The target is the bacterial DNA-directed RNA polymerase subunit omega.

Target sequence: MARITVEDCLARIGDDNRFALVHLAVERIRQHRNGEPFLVEGKNKEIVMTLREIAAGKVSFDNIFDLPEQRRAQQEAEAAAATETEPENGEEAA

Starting minibinder sequence: SNDNKMKLYFVELNGNPVEIHIMYDDDEYRPEFLAYIFLSSGEIVGLEFYVDLKTGRIVLDPDSPAPEEIIELVLEAIEDFYRELQ

Co-folded model of the target and the binder:
Amino acid sequence: MARITVEDCLARIGDDNRFALVHLAVERIRQHRNGEPFLVEGKNKEIVMTLREIAAGKVSFDNIFDLPEQRRAQQEAEAAAATETEPENGEEAA
Amino acid sequence: SNDNKMKLYFVELNGNPVEIHIMYDDDEYRPEFLAYIFLSSGEIVGLEFYVDLKTGRIVLDPDSPAPEEIIELVLEAIEDFYRELQ
């Protein structure tokens, strides 16, 4: 399945060393355990899903502490957009 | 709840260097070890183990797929770390 490499993860978080990568992953795992959803699709365990989030550029040192707010804002925007398009899909027939 | 429960191991697998970063979560109901393993190929493997409180044994989470040789290597390191924590 998905092979996750140090190069993939480090390319997204900029500089550096494996310690920094591990610390970033640990903080993100804490967020997931507090209810934050995964930003990538898949059925991997939490520890691997977190690496995939980092490798995909969804989680980095630049945004790690802002992610809960960004998630909330994105969900609100998606809910608003879905409301505007529902009539088209289910035309009220609904 | 001690954020300093991490340990790094430098070991070998088939003559190749391997780094194992172990994090211990002293959860009241299900203490567990999280491990990130950096292979010489550049691949990162993530494994979860938990402590069976009835037996004291460290058990691999069944949804943590990895080659058995990697699992055994990591378990050895985790058991060493666990002994240090006791």
């Amino acid at each position: 399945m998905a092979r996750i490499t140090v190069e993939d993860c480090l390319a997204r978080i900029g500089d550096d060393n494996r310690f920094a990568l591990v610390h970033l992953a640990v903080e993100r795992i804490r967020q997931h355990r507090n209810g934050e959803p995964f930003l990538v699709e898949g059925k991997n365990k939490e520890i691997v899903m977190t690496l995939r989030e980092i490798a995909a550029g969804k989680v980095s040192f630049d945004n790690i502490f802002d992610l809960p707010e960004q998630r909330r804002a994105q969900q609100e925007a998606e809910a608003a957009a879905a409301t505007e398009t529902e009539p088209e899909n289910g035309e009220e027939a609904a | 709840s001690n954020d300093n429960k991490m340990k790094l191991y430098f070991v070998e697998l088939n003559g190749n260097p391997v780094e194992i970063h172990i994090m211990y979560d002293d959860d009241e109901y299900r203490p567990e070890f999280l491990a990130y393993i950096f292979l010489s190929s550049g691949e990162i493997v993530g494994l979860e183990f938990y402590v069976d409180l009835k037996t004291g044994r460290i058990v691999l989470d069944p949804d943590s797929p990895a080659p058995e040789e990697i699992i055994e290597l990591v378990l050895e390191a985790i058991e060493d770390f666990y002994r240090e924590l006791q």

All structures and binding outcomes described here were computed, not measured.

## Candidate 1

Mutating binder Glu19 to Leu and Glu48 to Gln was predicted to be severely damaging. Glu19 had formed a salt bridge with target Arg18, while Glu48 lay against target Lys45 and Ile47. The variant could not be placed reliably, and neither mutation can be blamed alone.

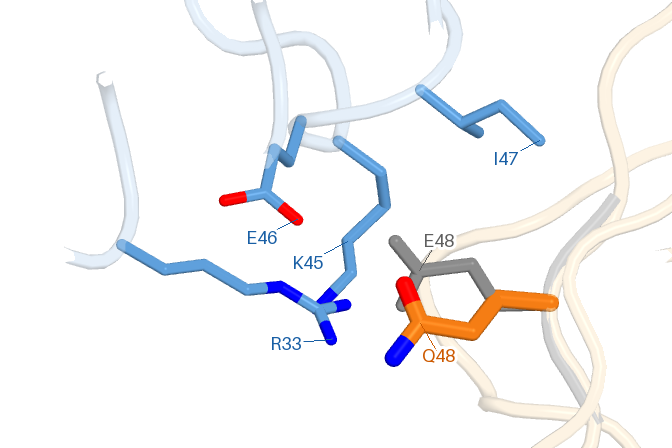
Glu48 to Gln, overlaid on the baseline pose, with the old side chain gray, the new one orange, and target Arg33, Lys45, Glu46 and Ile47 blue. The close-ups each come from a single predicted structure, whose polar contacts are dashed; the text counts only contacts that most of the models share.

## Candidate 2

Glu43 to Phe with Gly46 to Phe made the binder far less likely to bind, by the model. Glu43 had only grazed target Arg3 through Thr5, and Gly46 target Ile47 and Val48. No dependable complex emerged, perhaps because this strand lacked room for the rings.

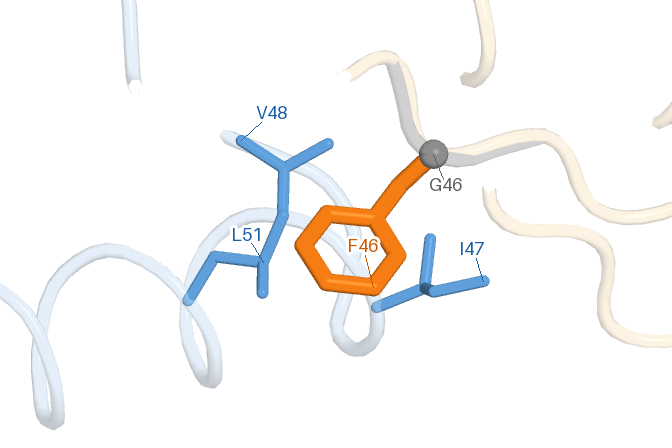
Gly46 to Phe, overlaid on the baseline pose beside target Ile47, Val48 and Leu51.

## Candidate 3

Asp3 to Phe, in a binder loop, was predicted to be advantageous and entered the baseline. Aspartate had no lasting partner, whereas the ring rested against target Arg33. Binder Met23 and Leu34 also reached target Val22 and Ile47, respectively, so the benefit may have been partly indirect.

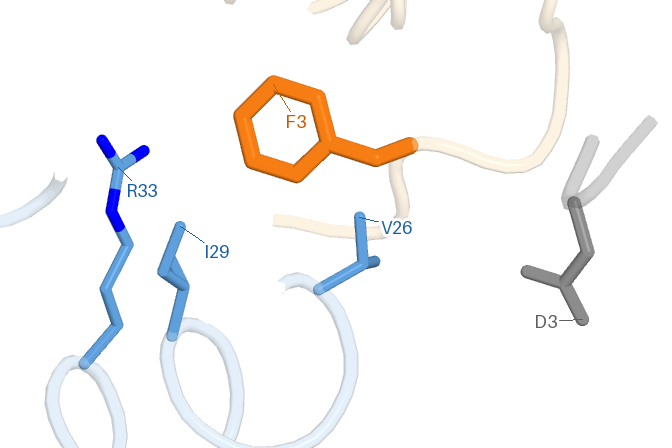
Asp3 to Phe, with the old binder overlaid on the new pose near target Val26, Ile29 and Arg33.

## Candidate 4

The model rated binder Phe38 to Tyr as highly damaging. Phenylalanine had nestled among target Val6, Arg18, Leu21 and Val22. Tyrosine hydrogen-bonded to the Arg18 backbone but lost Leu21 and Val22, suggesting that a hydroxyl suited this largely nonpolar pocket poorly.

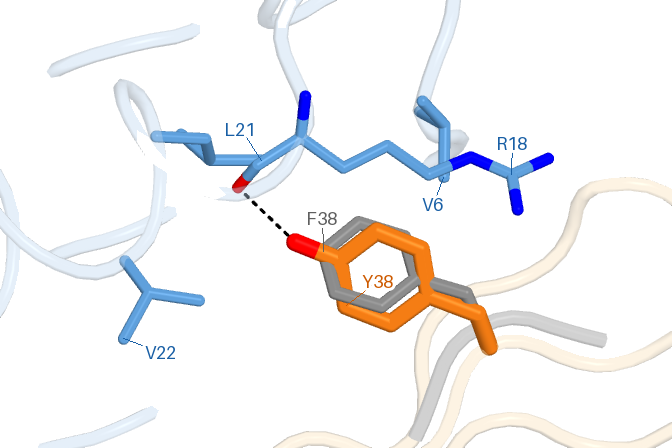
Phe38 to Tyr among target Val6, Arg18, Leu21 and Val22.

## Candidate 5

Binder Glu48 to Gly was predicted to be tolerated, leaving the baseline unchanged. Its packing with target Lys45 and Ile47 disappeared, as did the salt bridges to Lys45 from binder Glu48 and Asp61. Relief of repulsion from target Glu46, or a new backbone hydrogen bond from binder Pro62 to Lys45, may have compensated.

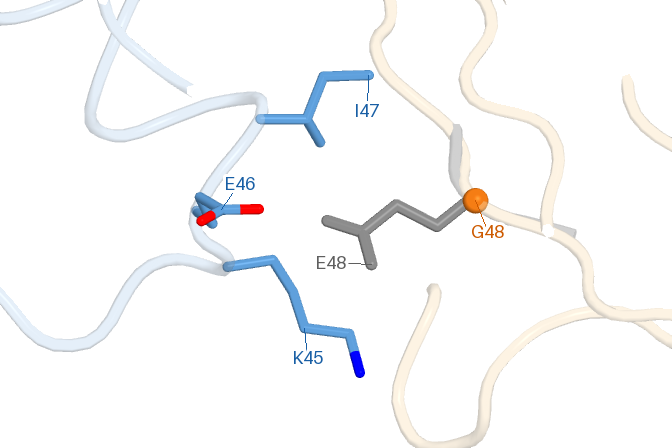
Glu48 to Gly beside target Lys45, Glu46 and Ile47.

## Candidate 6

With Phe38 to Leu and Gly42 to Asp, the binder was less likely to bind, by the model. Leucine fell short of target Leu21 and Val22. Asp42 hydrogen-bonded to the backbone of target Glu7 but approached its negative charge. Either mutation could have been responsible.

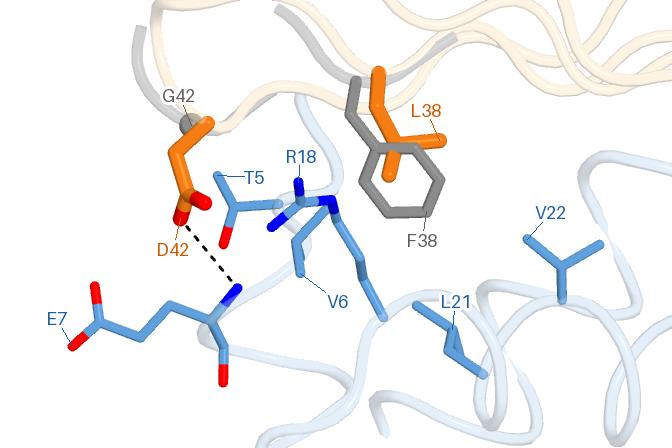
Phe38 to Leu and Gly42 to Asp near target Val6, Glu7, Arg18, Leu21 and Val22.

## Candidate 7

Changing binder Asp63 to Pro was predicted to be damaging. This loop position let go of target Lys45, and binder Asp61 lost its salt bridge there. Candidate 5 had tolerated both losses, so proline's backbone constraint may have mattered more.

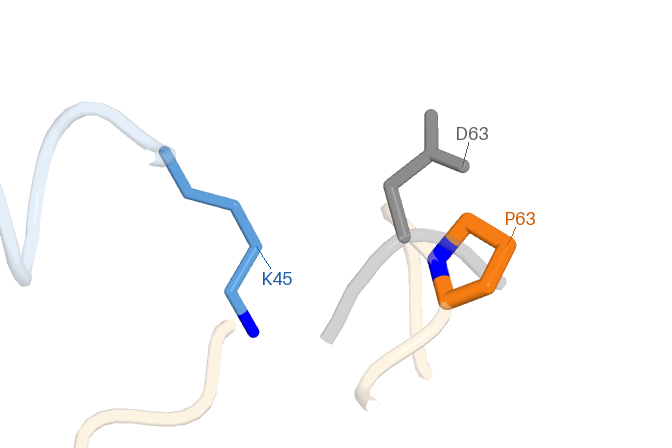
Asp63 to Pro near target Lys45.

## Candidate 8

Pairing binder Glu48 to Met with Asp63 to Lys lowered the modelled likelihood of binding. Methionine touched target Glu46 and Ile47 but gave up the salt bridge to target Lys45, beside which Lys63 now placed a positive charge. Poorer charge matching is plausible, though the effects were not separated.

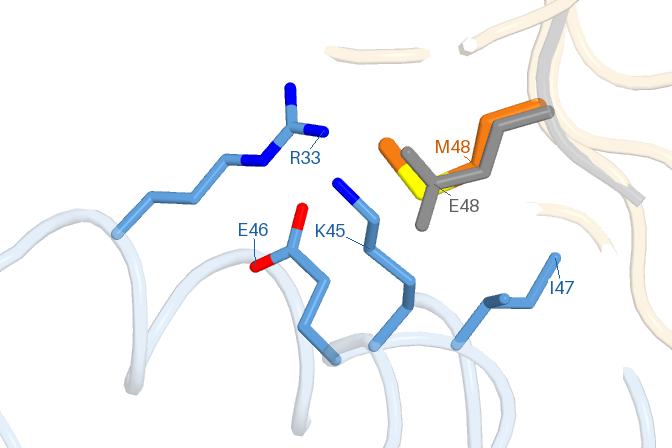
Glu48 to Met beside target Arg33, Lys45, Glu46 and Ile47.

## Candidate 9

Leu8 to Val made the binder more likely to bind, by the model, and was carried forward. Leucine had made no consistent contact, but valine met target Phe19. Its branched shape generally suits strands and may have seated it better against that ring.

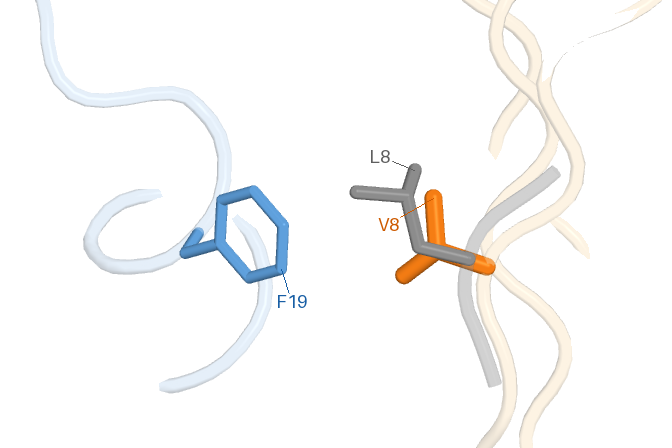
Leu8 to Val next to target Phe19.

## Candidate 10

Together, binder Glu19 to Asp and Asp61 to Glu were predicted to be tolerated, and were not retained. The shorter Asp19 preserved the salt bridge to target Arg18. Glu61 only brushed target Lys45, again suggesting that the bridge from this position was dispensable.

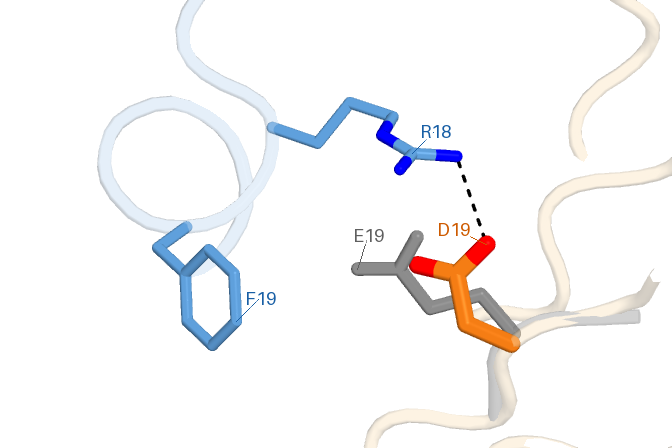
Glu19 to Asp beside target Arg18 and Phe19.

## Candidate 11

Binder Phe3 to Trp and Tyr36 to Trp were jointly predicted to be advantageous, and both joined the baseline. Trp36 gave up tyrosine's hydrogen bond to the target Ile47 backbone, kept its packing with target Val22, Ala25, Ile47 and Leu51, and added Val26 and Ile29. Position 3 lost contact with target Arg33. Broader nonpolar coverage could explain the gain, but neither mutation was tested alone.

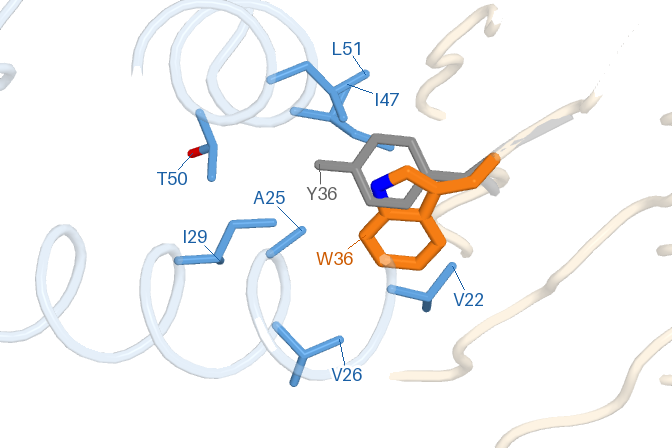
Tyr36 to Trp among target Val22, Ala25, Val26, Ile29, Ile47 and Leu51.

## Candidate 12

Predicted binding was essentially unchanged by binder Asp63 to Glu, so the baseline stood. Both acids lay against target Lys45, and the extra length apparently mattered little.

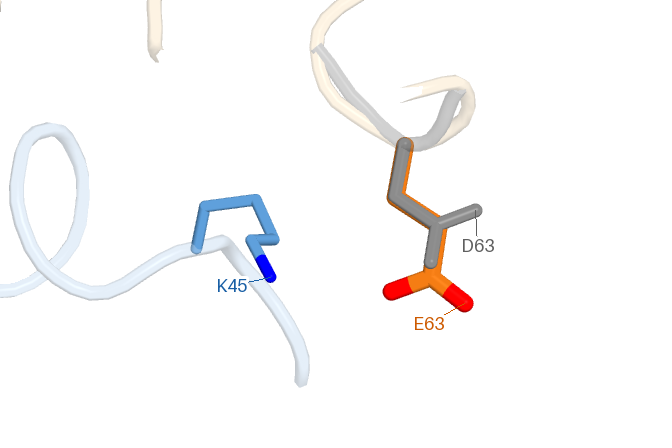
Asp63 to Glu near target Lys45.

## Candidate 13

Combining binder Phe38 to Tyr with Leu47 to Met was predicted to be very damaging. Methionine, like leucine, scarcely reached target Ile47. Tyrosine again bonded to the target Arg18 backbone, this time keeping target Leu21 and Val22. The cost of burying a hydroxyl therefore fits both tyrosine candidates better than lost packing does.

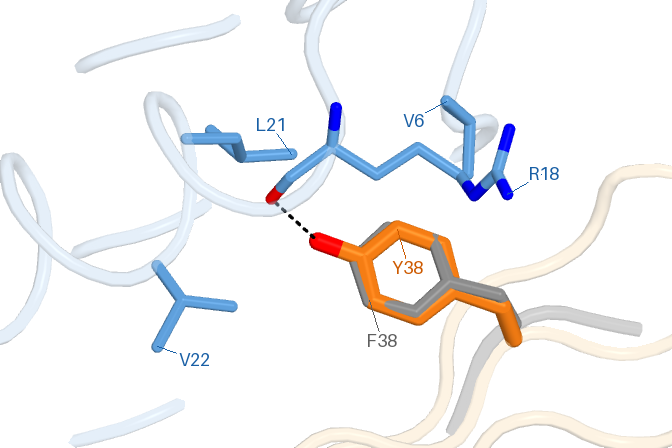
Phe38 to Tyr with target Val6, Arg18, Leu21 and Val22.

## Candidate 14

The model treated binder Asn4 to Glu as neutral, and it was not kept. Asparagine had skimmed target Arg30 and glutamate found no stable partner, consistent with a peripheral loop position.

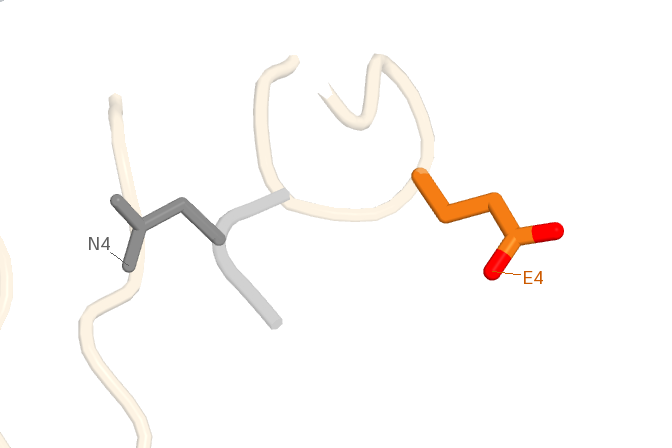
Asn4 to Glu, with the old binder overlaid on the new pose and no target residue close enough to draw.

## Candidate 15

Phe38 to Arg left the binder much less likely to bind, by the model. No reliable pose was found. Presumably a charged side chain could not replace the ring between the target's nonpolar Val6, Leu21 and Val22 and its positive Arg18.

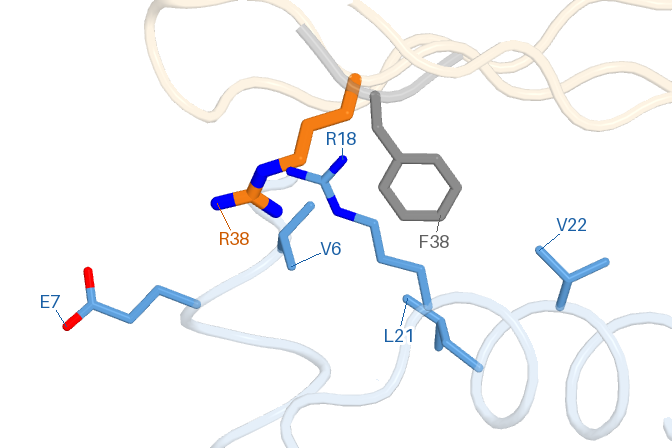
Phe38 to Arg, overlaid on the baseline pose among target Val6, Arg18, Leu21 and Val22.

## Candidate 16

Binder His21 to Leu was predicted to be strongly damaging. Both residues touched target Phe19 and Val22, so local contacts do not explain the result. Elsewhere, binder Asp25 lost its salt bridge to target Arg33 and binder Phe38 parted from target Leu21, hinting at a wider shift.

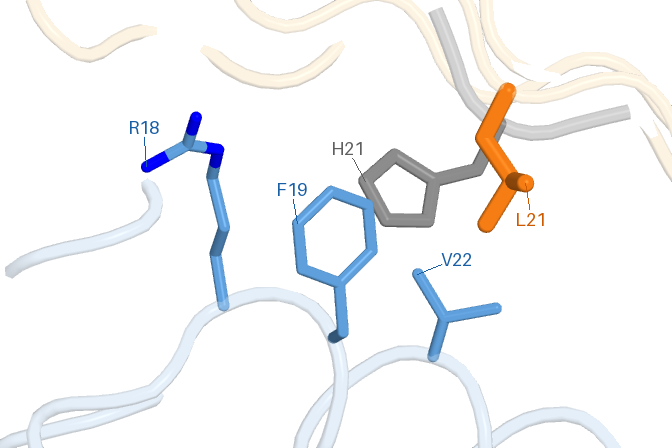
His21 to Leu beside target Arg18, Phe19 and Val22.

## Candidate 17

By the model, binder Glu48 to Tyr made binding less likely. Glutamate had hydrogen-bonded to the target backbone at Glu46 and Ile47. Tyrosine bonded to target Arg33 and Glu46 but left Lys45, and binder Asp25 lost its bridge to Arg33. The bulky ring may have disturbed its neighbors.

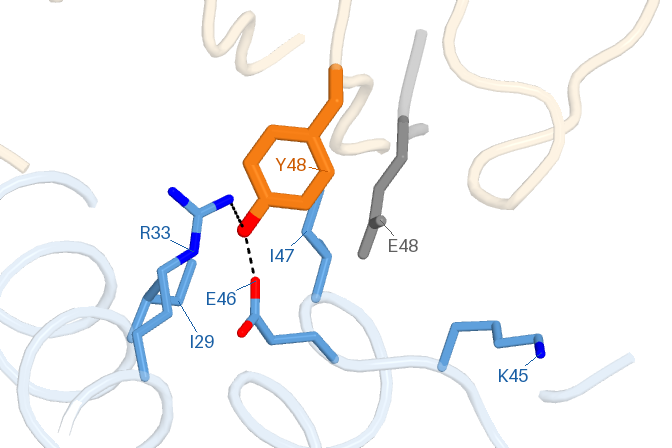
Glu48 to Tyr among target Ile29, Arg33, Lys45, Glu46 and Ile47.

## Candidate 18

Binder Gly42 to Phe was predicted to be severely damaging. The backbone hydrogen bond to target Val6 survived and the ring met target Glu7, but binder Glu48 lost its hydrogen bonds to the target backbone. Added bulk may have strained a conformation suited to glycine.

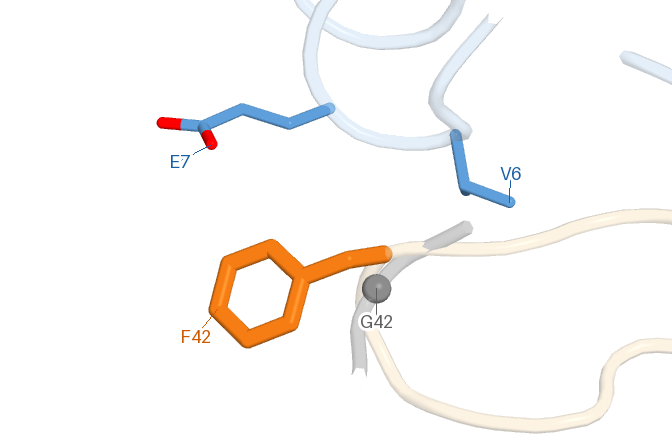
Gly42 to Phe beside target Val6 and Glu7.

## What the predictions favor

Candidate 11 was the best overall and, by the model, far more likely to bind than the start. Its net mutations were Asp3 to Trp, Leu8 to Val and Tyr36 to Trp.

Final sequence: SNWNKMKVYFVELNGNPVEIHIMYDDDEYRPEFLAWIFLSSGEIVGLEFYVDLKTGRIVLDPDSPAPEEIIELVLEAIEDFYRELQ

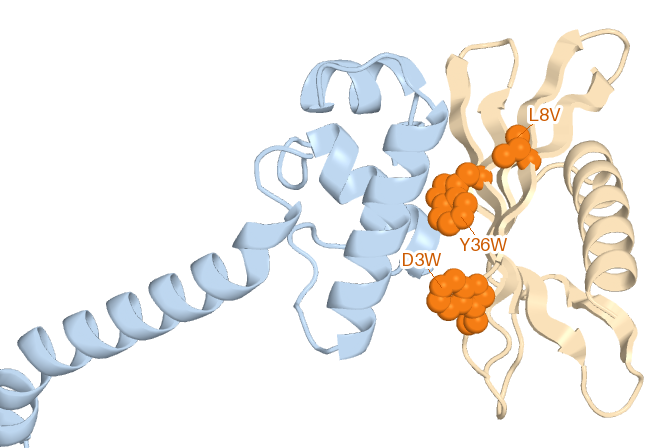
The final complex, with the target pale blue, the binder pale orange and side chains differing from the start as orange spheres.

The predictions favored binder strands presenting nonpolar side chains to the target's helices: Phe38 in the pocket around target Leu21, Trp36 spanning target Val22 to Ile29, and Val8 against target Phe19. Binder His21 was much preferred to leucine. Binder Gly42 and Ile44 made backbone hydrogen bonds to target Val6 and Ile4, respectively. At binder position 3, phenylalanine outperformed aspartate, while tryptophan's own contribution remained unresolved.

Around this core, binder acids met the target's basic residues: Glu or Asp at position 19 faced Arg18, Asp25 and Glu32 faced Arg33, and Glu43 faced Arg3. Individual contacts with target Lys45 appeared more expendable.

The predictions argued against replacing binder Phe38 with tyrosine or arginine, adding bulk at Gly42, or placing tyrosine at 48 or proline at 63. Leucine at 19 or 38, phenylalanine at 43 or 46, and lysine at 63 also warrant caution, although each was tested only alongside another mutation.